The target is LSU ribosomal protein L14E from Eubacteriales.

Target sequence: MKAGQIVRSVAGRDKNIFFVVTAVDGAYAVICDGKSRPVEHKKRKKLIHLSKTNHFVELEKVKTNKEFRKVLHPFNYE

Starting nanobody, numbered sequentially along the chain: EVQLVESGGGLVQPGGSLTLSCAASGFDFSDLIMAWYRQAPGKKRELVAGINSGGDTRYMDSVKGRFTISRDNAKNSVYLQMNSLRAEDTAVYYCATRYLVTTPSKVEAERLWGQGTLVTVSS

Backbone model:
Amino acid sequence: MKAGQIVRSVAGRDKNIFFVVTAVDGAYAVICDGKSRPVEHKKRKKLIHLSKTNHFVELEKVKTNKEFRKVLHPFNYE
Amino acid sequence: EVQLVESGGGLVQPGGSLTLSCAASGFDFSDLIMAWYRQAPGKKRELVAGINSGGDTRYMDSVKGRFTISRDNAKNSVYLQMNSLRAEDTAVYYCATRYLVTTPSKVEAERLWGQGTLVTVSS
Repeated sequence: MKAGQIVRSVAGRDKNIFFVVTAVDGAYAVICDGKSRPVEHKKRKKLIHLSKTNHFVELEKVKTNKEFRKVLHPFNYE
Repeated sequence: EVQLVESGGGLVQPGGSLTLSCAASGFDFSDLIMAWYRQAPGKKRELVAGINSGGDTRYMDSVKGRFTISRDNAKNSVYLQMNSLRAEDTAVYYCATRYLVTTPSKVEAERLWGQGTLVTVSS
């Protein structure tokens, strides 16, 4: 699992929501979606509760809540 | 290279049924939301049904209970089963998704549409 990877939560209240991994720290990833887990209050989630996708974003190009929501739009919104 | 191709449209009597299919090529849609839209003559294109990667579905009110969206990720395909068809369902039906495109300056989602398949409900 890498920083910039798009992942899906498989557990908890975030179940089936997609996020961008902003950092990896041991058995945890710091995730953000620009909405329920905004840039101001990112979430640490165990890697075992995340399902990886083959989609990646360049984090230097994704900084604001709006930008996170836009890159996640294909996965989270109609 | 990337494309969505709809099929299954045709002429059907009121109360009849049709199944629309949409095949994706050039990309894997397993993690993406897939949707059906329709556009009647002189009207705006409108969302009919959507399905997320987990199989959760949403429908416009006028088709609830009559239409069913489904997906088969192994076949890279999405379907719309249409039952109890009415004259107001007459439209060109489009399969749609969004996918990520990286440019030198940004990452953005772009919309992808199929060519459409005509459904005519008429006596």

However plausible they look, the structures and binding effects described here are computed predictions, not measurements.

## Candidate 1: I33→F

The mutation I33→F puts an aromatic ring in the binder's CDR1. The original isoleucine makes a backbone-to-backbone hydrogen bond with target P74 and lies against target F75, N76, Y77 and E78.

The candidate ranks far worse than the starting design, which remains the incumbent. No reliable bound structure emerges, so there are no new contacts to inspect. A rigid ring may be too large for a site where the two backbones come so close.

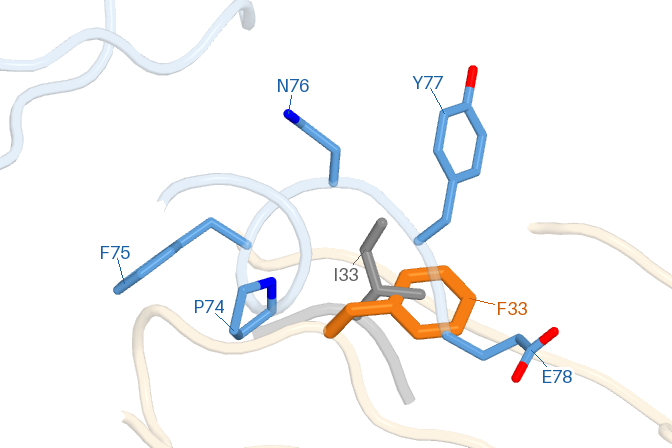
I33→F beside target P74, F75, N76, Y77 and E78, with the old side chain in gray, the new one in orange and target residues in blue. Dashes in these pictures mark polar contacts in a single prediction; the discussion ignores those that don't recur across predictions.

## Candidate 2: G54→V

In CDR2, G54→V adds a small branched side chain where glycine has no consistent contact with the target.

Predicted binding is improved, and this candidate becomes the incumbent. The valine rests against target R8 and N16. Both are polar, but their side chains also contain carbon segments that a nonpolar group can cover. The gain probably comes from using this previously unengaged surface.

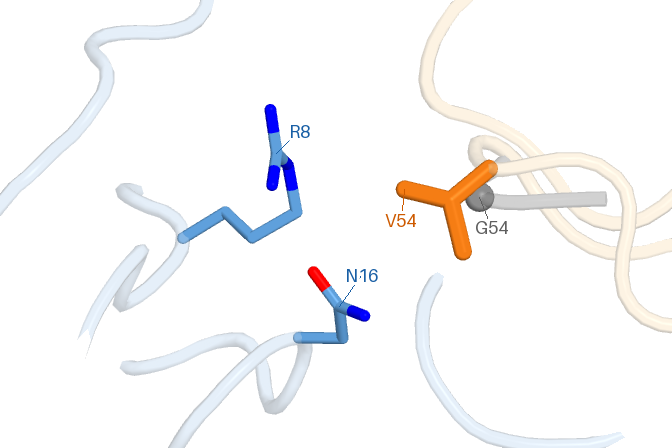
G54→V with target R8 and N16.

## Candidate 3: R98→Y

With V54 in place, R98→Y exchanges a flexible, positively charged CDR3 residue for a neutral aromatic one. The arginine touches target H73 and P74.

The candidate ranks better, so G54→V/R98→Y is carried forward as the incumbent. Tyrosine keeps the same two partners, and its flat face plausibly suits the histidine and proline rings. Elsewhere, binder G50, I51 and N52 gain backbone hydrogen bonds to target Y77. Part of the benefit may therefore be indirect, arising from how the end of the target chain settles against CDR2.

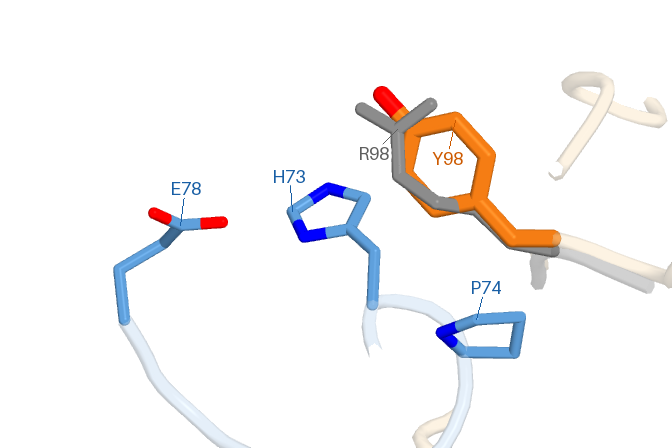
R98→Y with target H73, P74 and E78.

## Candidate 4: L100→M

Binder L100, in CDR3, sits on a hydrophobic patch formed by target V71, P74 and F75. L100→M keeps the side chain nonpolar but makes it longer and unbranched.

Predicted affinity falls relative to the incumbent, and leucine stays. Methionine still reaches target P74 and F75 but no longer touches V71. Leucine's forked tip seems to span the patch better, and a more flexible side chain generally costs more entropy to hold in place.

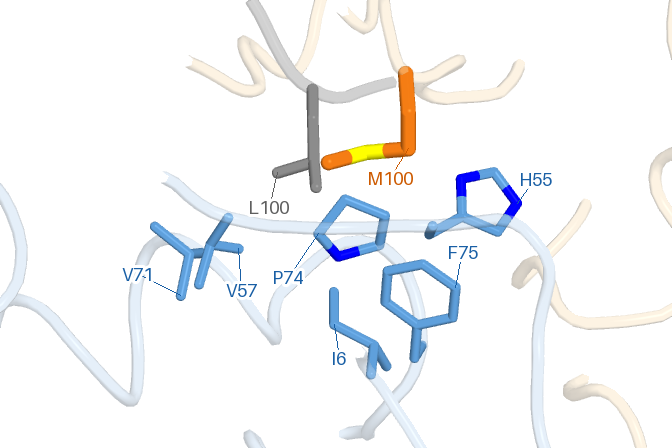
L100→M among target I6, H55, V57, V71, P74 and F75.

## Candidate 5: I33→A

I33→A trims the CDR1 side chain to a methyl group. In the incumbent, the isoleucine contacts target F75, N76 and Y77, while its backbone bonds to that of P74.

This candidate is predicted to bind far worse and is dropped. Alanine keeps the backbone bond and touches target Y77 and E78, but loses F75 and N76. The hydrogen bonds from binder G50, I51 and N52 to target Y77 also disappear. Target E78 gains a hydrogen bond with binder Y37 and a salt bridge with binder R111, which evidently do not compensate. The isoleucine's bulk may help position this whole stretch of the target.

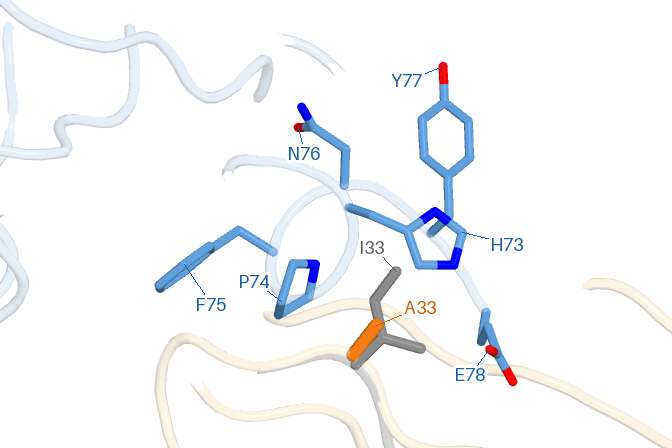
I33→A alongside target residues H73 through E78.

## Candidate 6: R58→V

The CDR2 residue R58 lies against target Y77 in the incumbent. R58→V shortens it and removes its positive charge.

Predicted binding is greatly reduced, so the arginine is kept. Valine still touches target Y77, while binder S53 loses contact with target F18. These modest differences do not fully explain so large a drop. Arginine's reach or charge may matter near the aromatic ring and acidic end of the target.

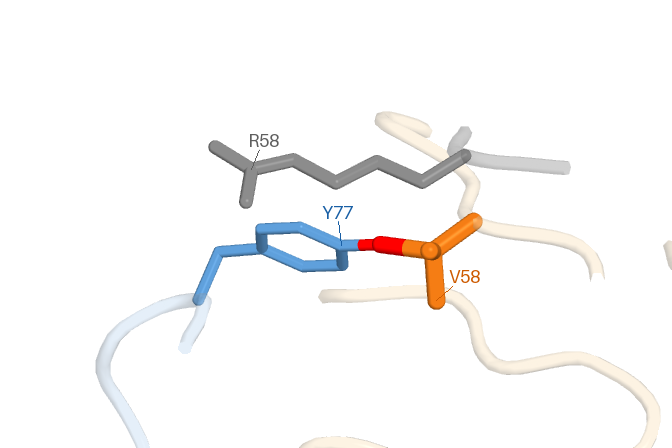
R58→V next to target Y77.

## Candidate 7: P104→G

P104→G replaces a conformationally restricted CDR3 residue with the most flexible one. The proline only grazes target K61.

The candidate ranks worse, leaving the incumbent in place. Glycine makes a backbone hydrogen bond to target K61, but its binder neighbour T103 loses one to the same residue. Since one bond is traded for another, the likelier cost is a looser loop. Proline can support an interface by setting backbone shape even when it makes little contact itself.

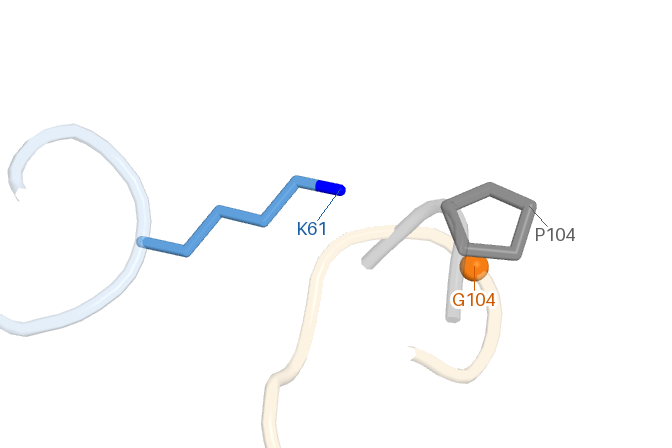
P104→G near target K61.

## Candidate 8: L100→V

L100→V shortens the CDR3 leucine that covers target V71, P74 and F75, moving its branch point closer to the backbone.

Predicted affinity falls sharply, and the mutation is discarded. Valine touches target H55 and P74 but gives up both V71 and F75. Binder T103 also loses its backbone hydrogen bond to target K61. Together with the methionine result, this suggests that the patch needs a particular reach and shape as well as hydrophobicity.

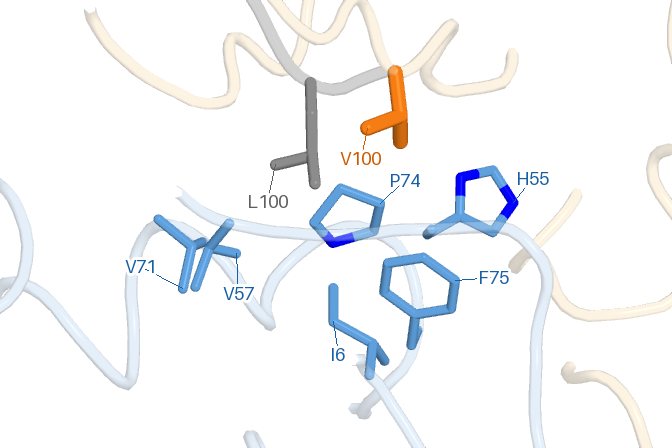
L100→V among target I6, H55, V57, V71, P74 and F75.

## Candidate 9: I33→M

I33→M offers a similar nonpolar volume in an unbranched form. The isoleucine it replaces is backbone-bonded to target P74 and nestles against F75, N76 and Y77.

The candidate ranks far below the incumbent and is not kept. Its placement on the target is too uncertain for contacts to explain the loss. One possibility is that the site needs compact bulk near the backbone, which methionine spreads along a flexible chain.

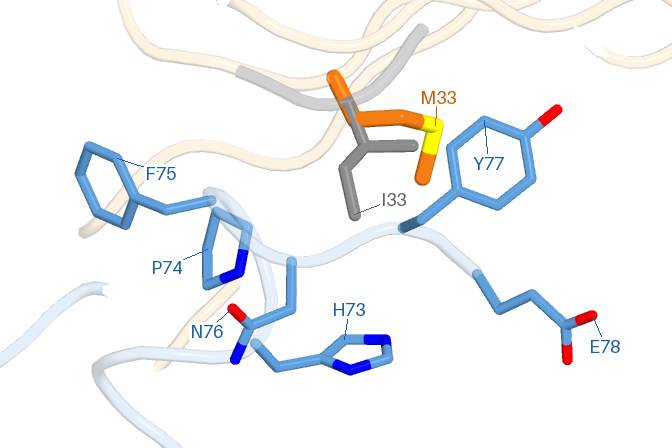
I33→M with target residues H73 through E78.

## Candidate 10: V54→Y

V54→Y enlarges the CDR2 side chain that now contacts target R8 and N16.

The candidate is predicted to bind worse, so valine is retained. Tyrosine touches the same pair, and binder D56 gains packing against target Y77. However, binder D31 and S53 both come away from target F18. The larger ring may shift the neighbouring loops. With valine ranking above both glycine and tyrosine, a moderate size appears to suit this position.

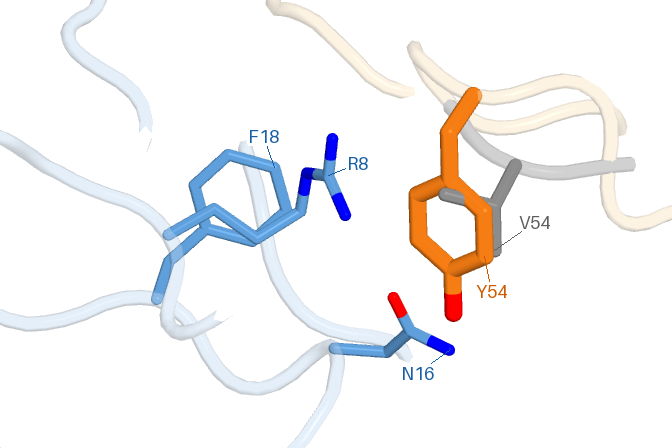
V54→Y with target R8, N16 and F18.

## Candidate 11: I33→V

I33→V removes a single carbon while preserving the branch next to the backbone. The isoleucine's partners are again target F75, N76 and Y77, plus the backbone of P74.

Predicted binding is strongly reduced, and the incumbent stands. Valine preserves the backbone bond and the contacts with target N76 and Y77, but misses F75. Alanine loses that contact too, which suggests that reaching the phenylalanine is an important part of isoleucine's role. A conservative substitution can be costly at a closely fitted site.

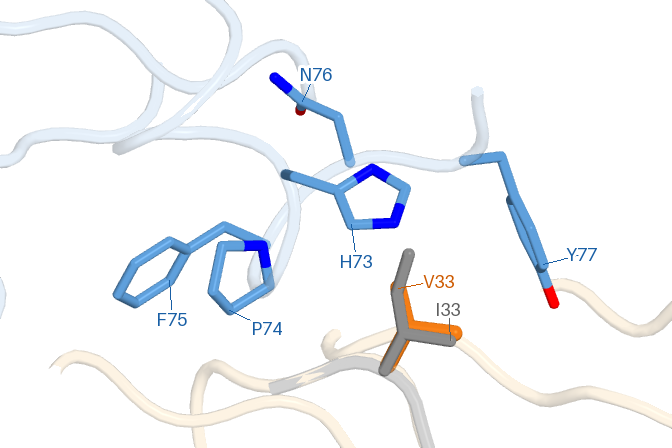
I33→V alongside target residues H73 through Y77.

## Candidate 12: L32→I

In CDR1, L32 leans on target P74 and F75. L32→I keeps the same atoms but moves the branch point.

This candidate ranks worse and is set aside. Isoleucine retains both partners. Binder F27 gains contact with target H55, binder Y98 hydrogen-bonds to target H73, and binder P104 makes a backbone bond to target K61. Against these gains, binder S53 separates from target F18. That loss may contribute, but the contacts do not clearly explain the result, and added contacts alone are a poor guide to rank.

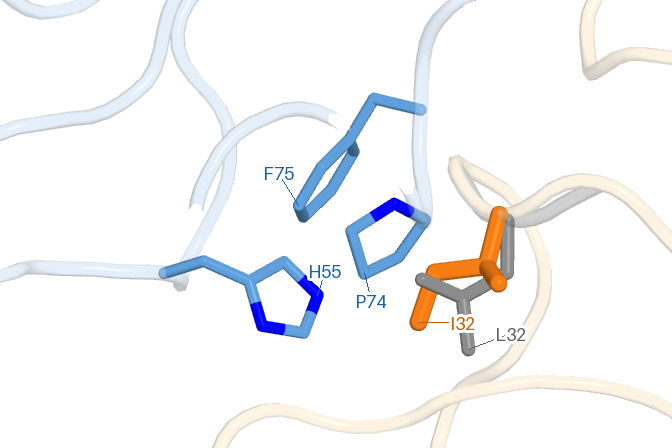
L32→I with target H55, P74 and F75.

## Candidate 13: Y98→V

Y98→V puts a small aliphatic group in place of the CDR3 ring that lies against target H73 and P74.

Predicted affinity falls, and tyrosine stays. Valine still touches both residues, yet binder L32 loses target P74, and binder D31 and S53 lose target F18. Arginine, tyrosine and valine all reach the same partners here, so tyrosine's advantage may lie in how its broad ring seats the rest of the binder.

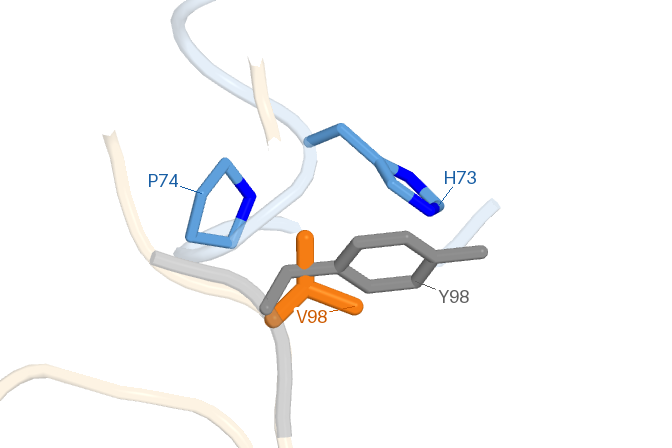
Y98→V beside target H73 and P74.

## Candidate 14: S53→I

Binder S53 is a small polar CDR2 residue in contact with target F18. S53→I makes it larger and hydrophobic.

The candidate is predicted to bind much worse than the incumbent, so serine remains. No dependable binding arrangement is found. Although isoleucine is usually a good chemical match for phenylalanine, there may be too little room for it here.

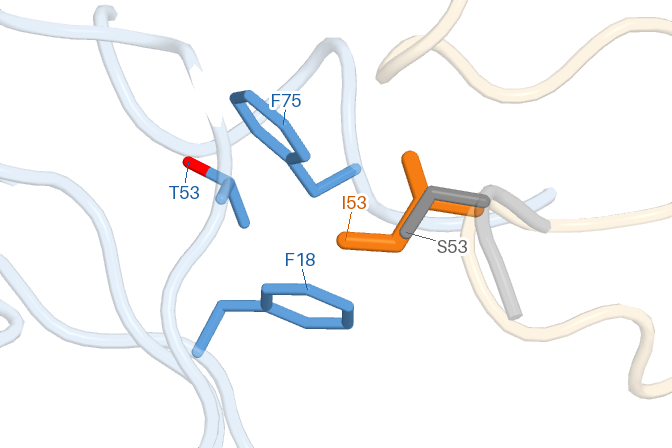
S53→I with target F18, T53 and F75, the old binder superimposed on the new pose.

## Candidate 15: R58→W

R58→W replaces the CDR2 arginine resting on target Y77 with a large, neutral aromatic residue.

It ranks far worse, and the incumbent is unchanged. The modelled complex is too uncertain to assign contacts. Both a small and a large hydrophobic replacement fare badly, so size alone is an unlikely explanation. Arginine's combination of charge, length and flexibility may be what fits.

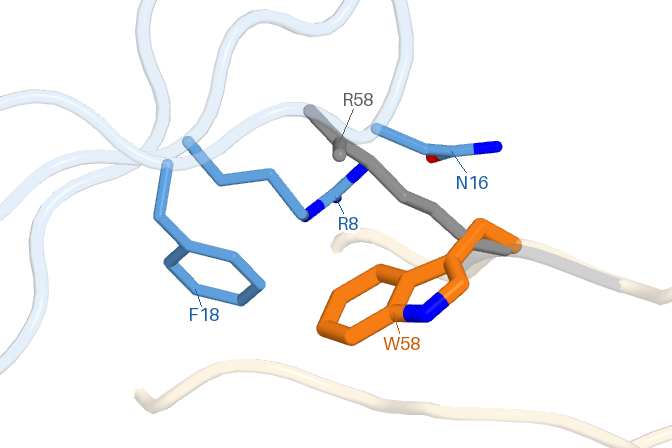
R58→W with target R8, N16 and F18, the old binder superimposed on the new pose.

## Candidate 16: D56→W

In CDR2, D56 makes a backbone hydrogen bond to target Y77. D56→W swaps its short acidic side chain for a bulky indole.

Predicted binding is greatly reduced, and the mutation is rejected. Tryptophan only brushes target N16 and Y77. The bond from position 56 is gone, as is the one between binder N52 and target Y77. The substitution probably disturbs the loop shape that supports these bonds while adding little packing in return.

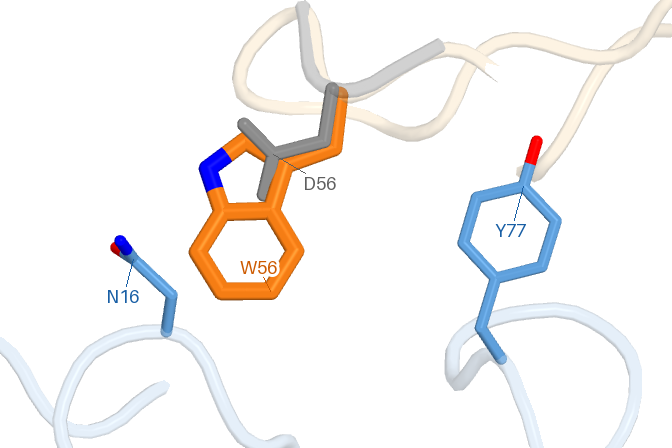
D56→W near target N16 and Y77.

## What the predictions favor

The best design overall is candidate 3, carrying G54→V/R98→Y. It ranks far better than the starting nanobody, and its interface is predicted with moderate confidence.

Final sequence: EVQLVESGGGLVQPGGSLTLSCAASGFDFSDLIMAWYRQAPGKKRELVAGINSVGDTRYMDSVKGRFTISRDNAKNSVYLQMNSLRAEDTAVYYCATYYLVTTPSKVEAERLWGQGTLVTVSS

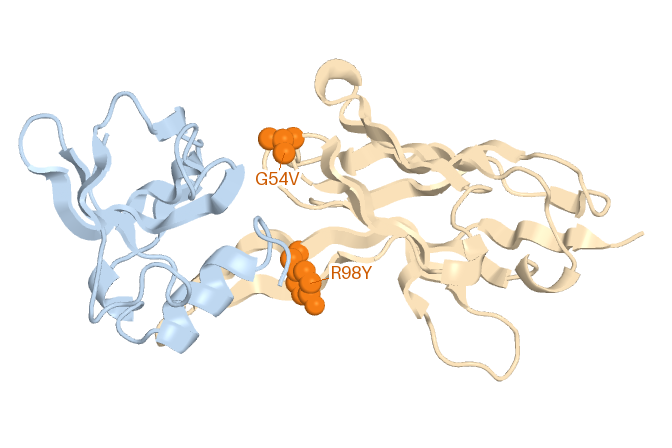
The whole final complex, with the target in pale blue, the binder in pale orange and the side chains from G54→V/R98→Y as orange spheres.

The predictions favor closely fitted nonpolar side chains around target V71, P74 and F75: leucine at binder positions 32 and 100, and isoleucine at 33, whose backbone also bonds to target P74. Tyrosine is the best of the residues tried at binder position 98, against target H73 and P74. Proline at 104 is preferred to glycine, perhaps because it steadies CDR3 near target K61.

In CDR2, the predictions favor a medium-sized valine at 54 against target R8 and N16, a small serine at 53 beside target F18, and aspartate at 56 and arginine at 58 near target Y77. Backbone hydrogen bonds from binder G50, I51, N52 and D56 to that tyrosine appear worth preserving.

The changes to avoid are bulky replacements at binder positions 53, 54 and 56, hydrophobic substitutes for R58, and even conservative changes of shape at 32, 33 and 100. On this target, predicted binding seems to depend more on the fit of each side chain than on added hydrophobic bulk.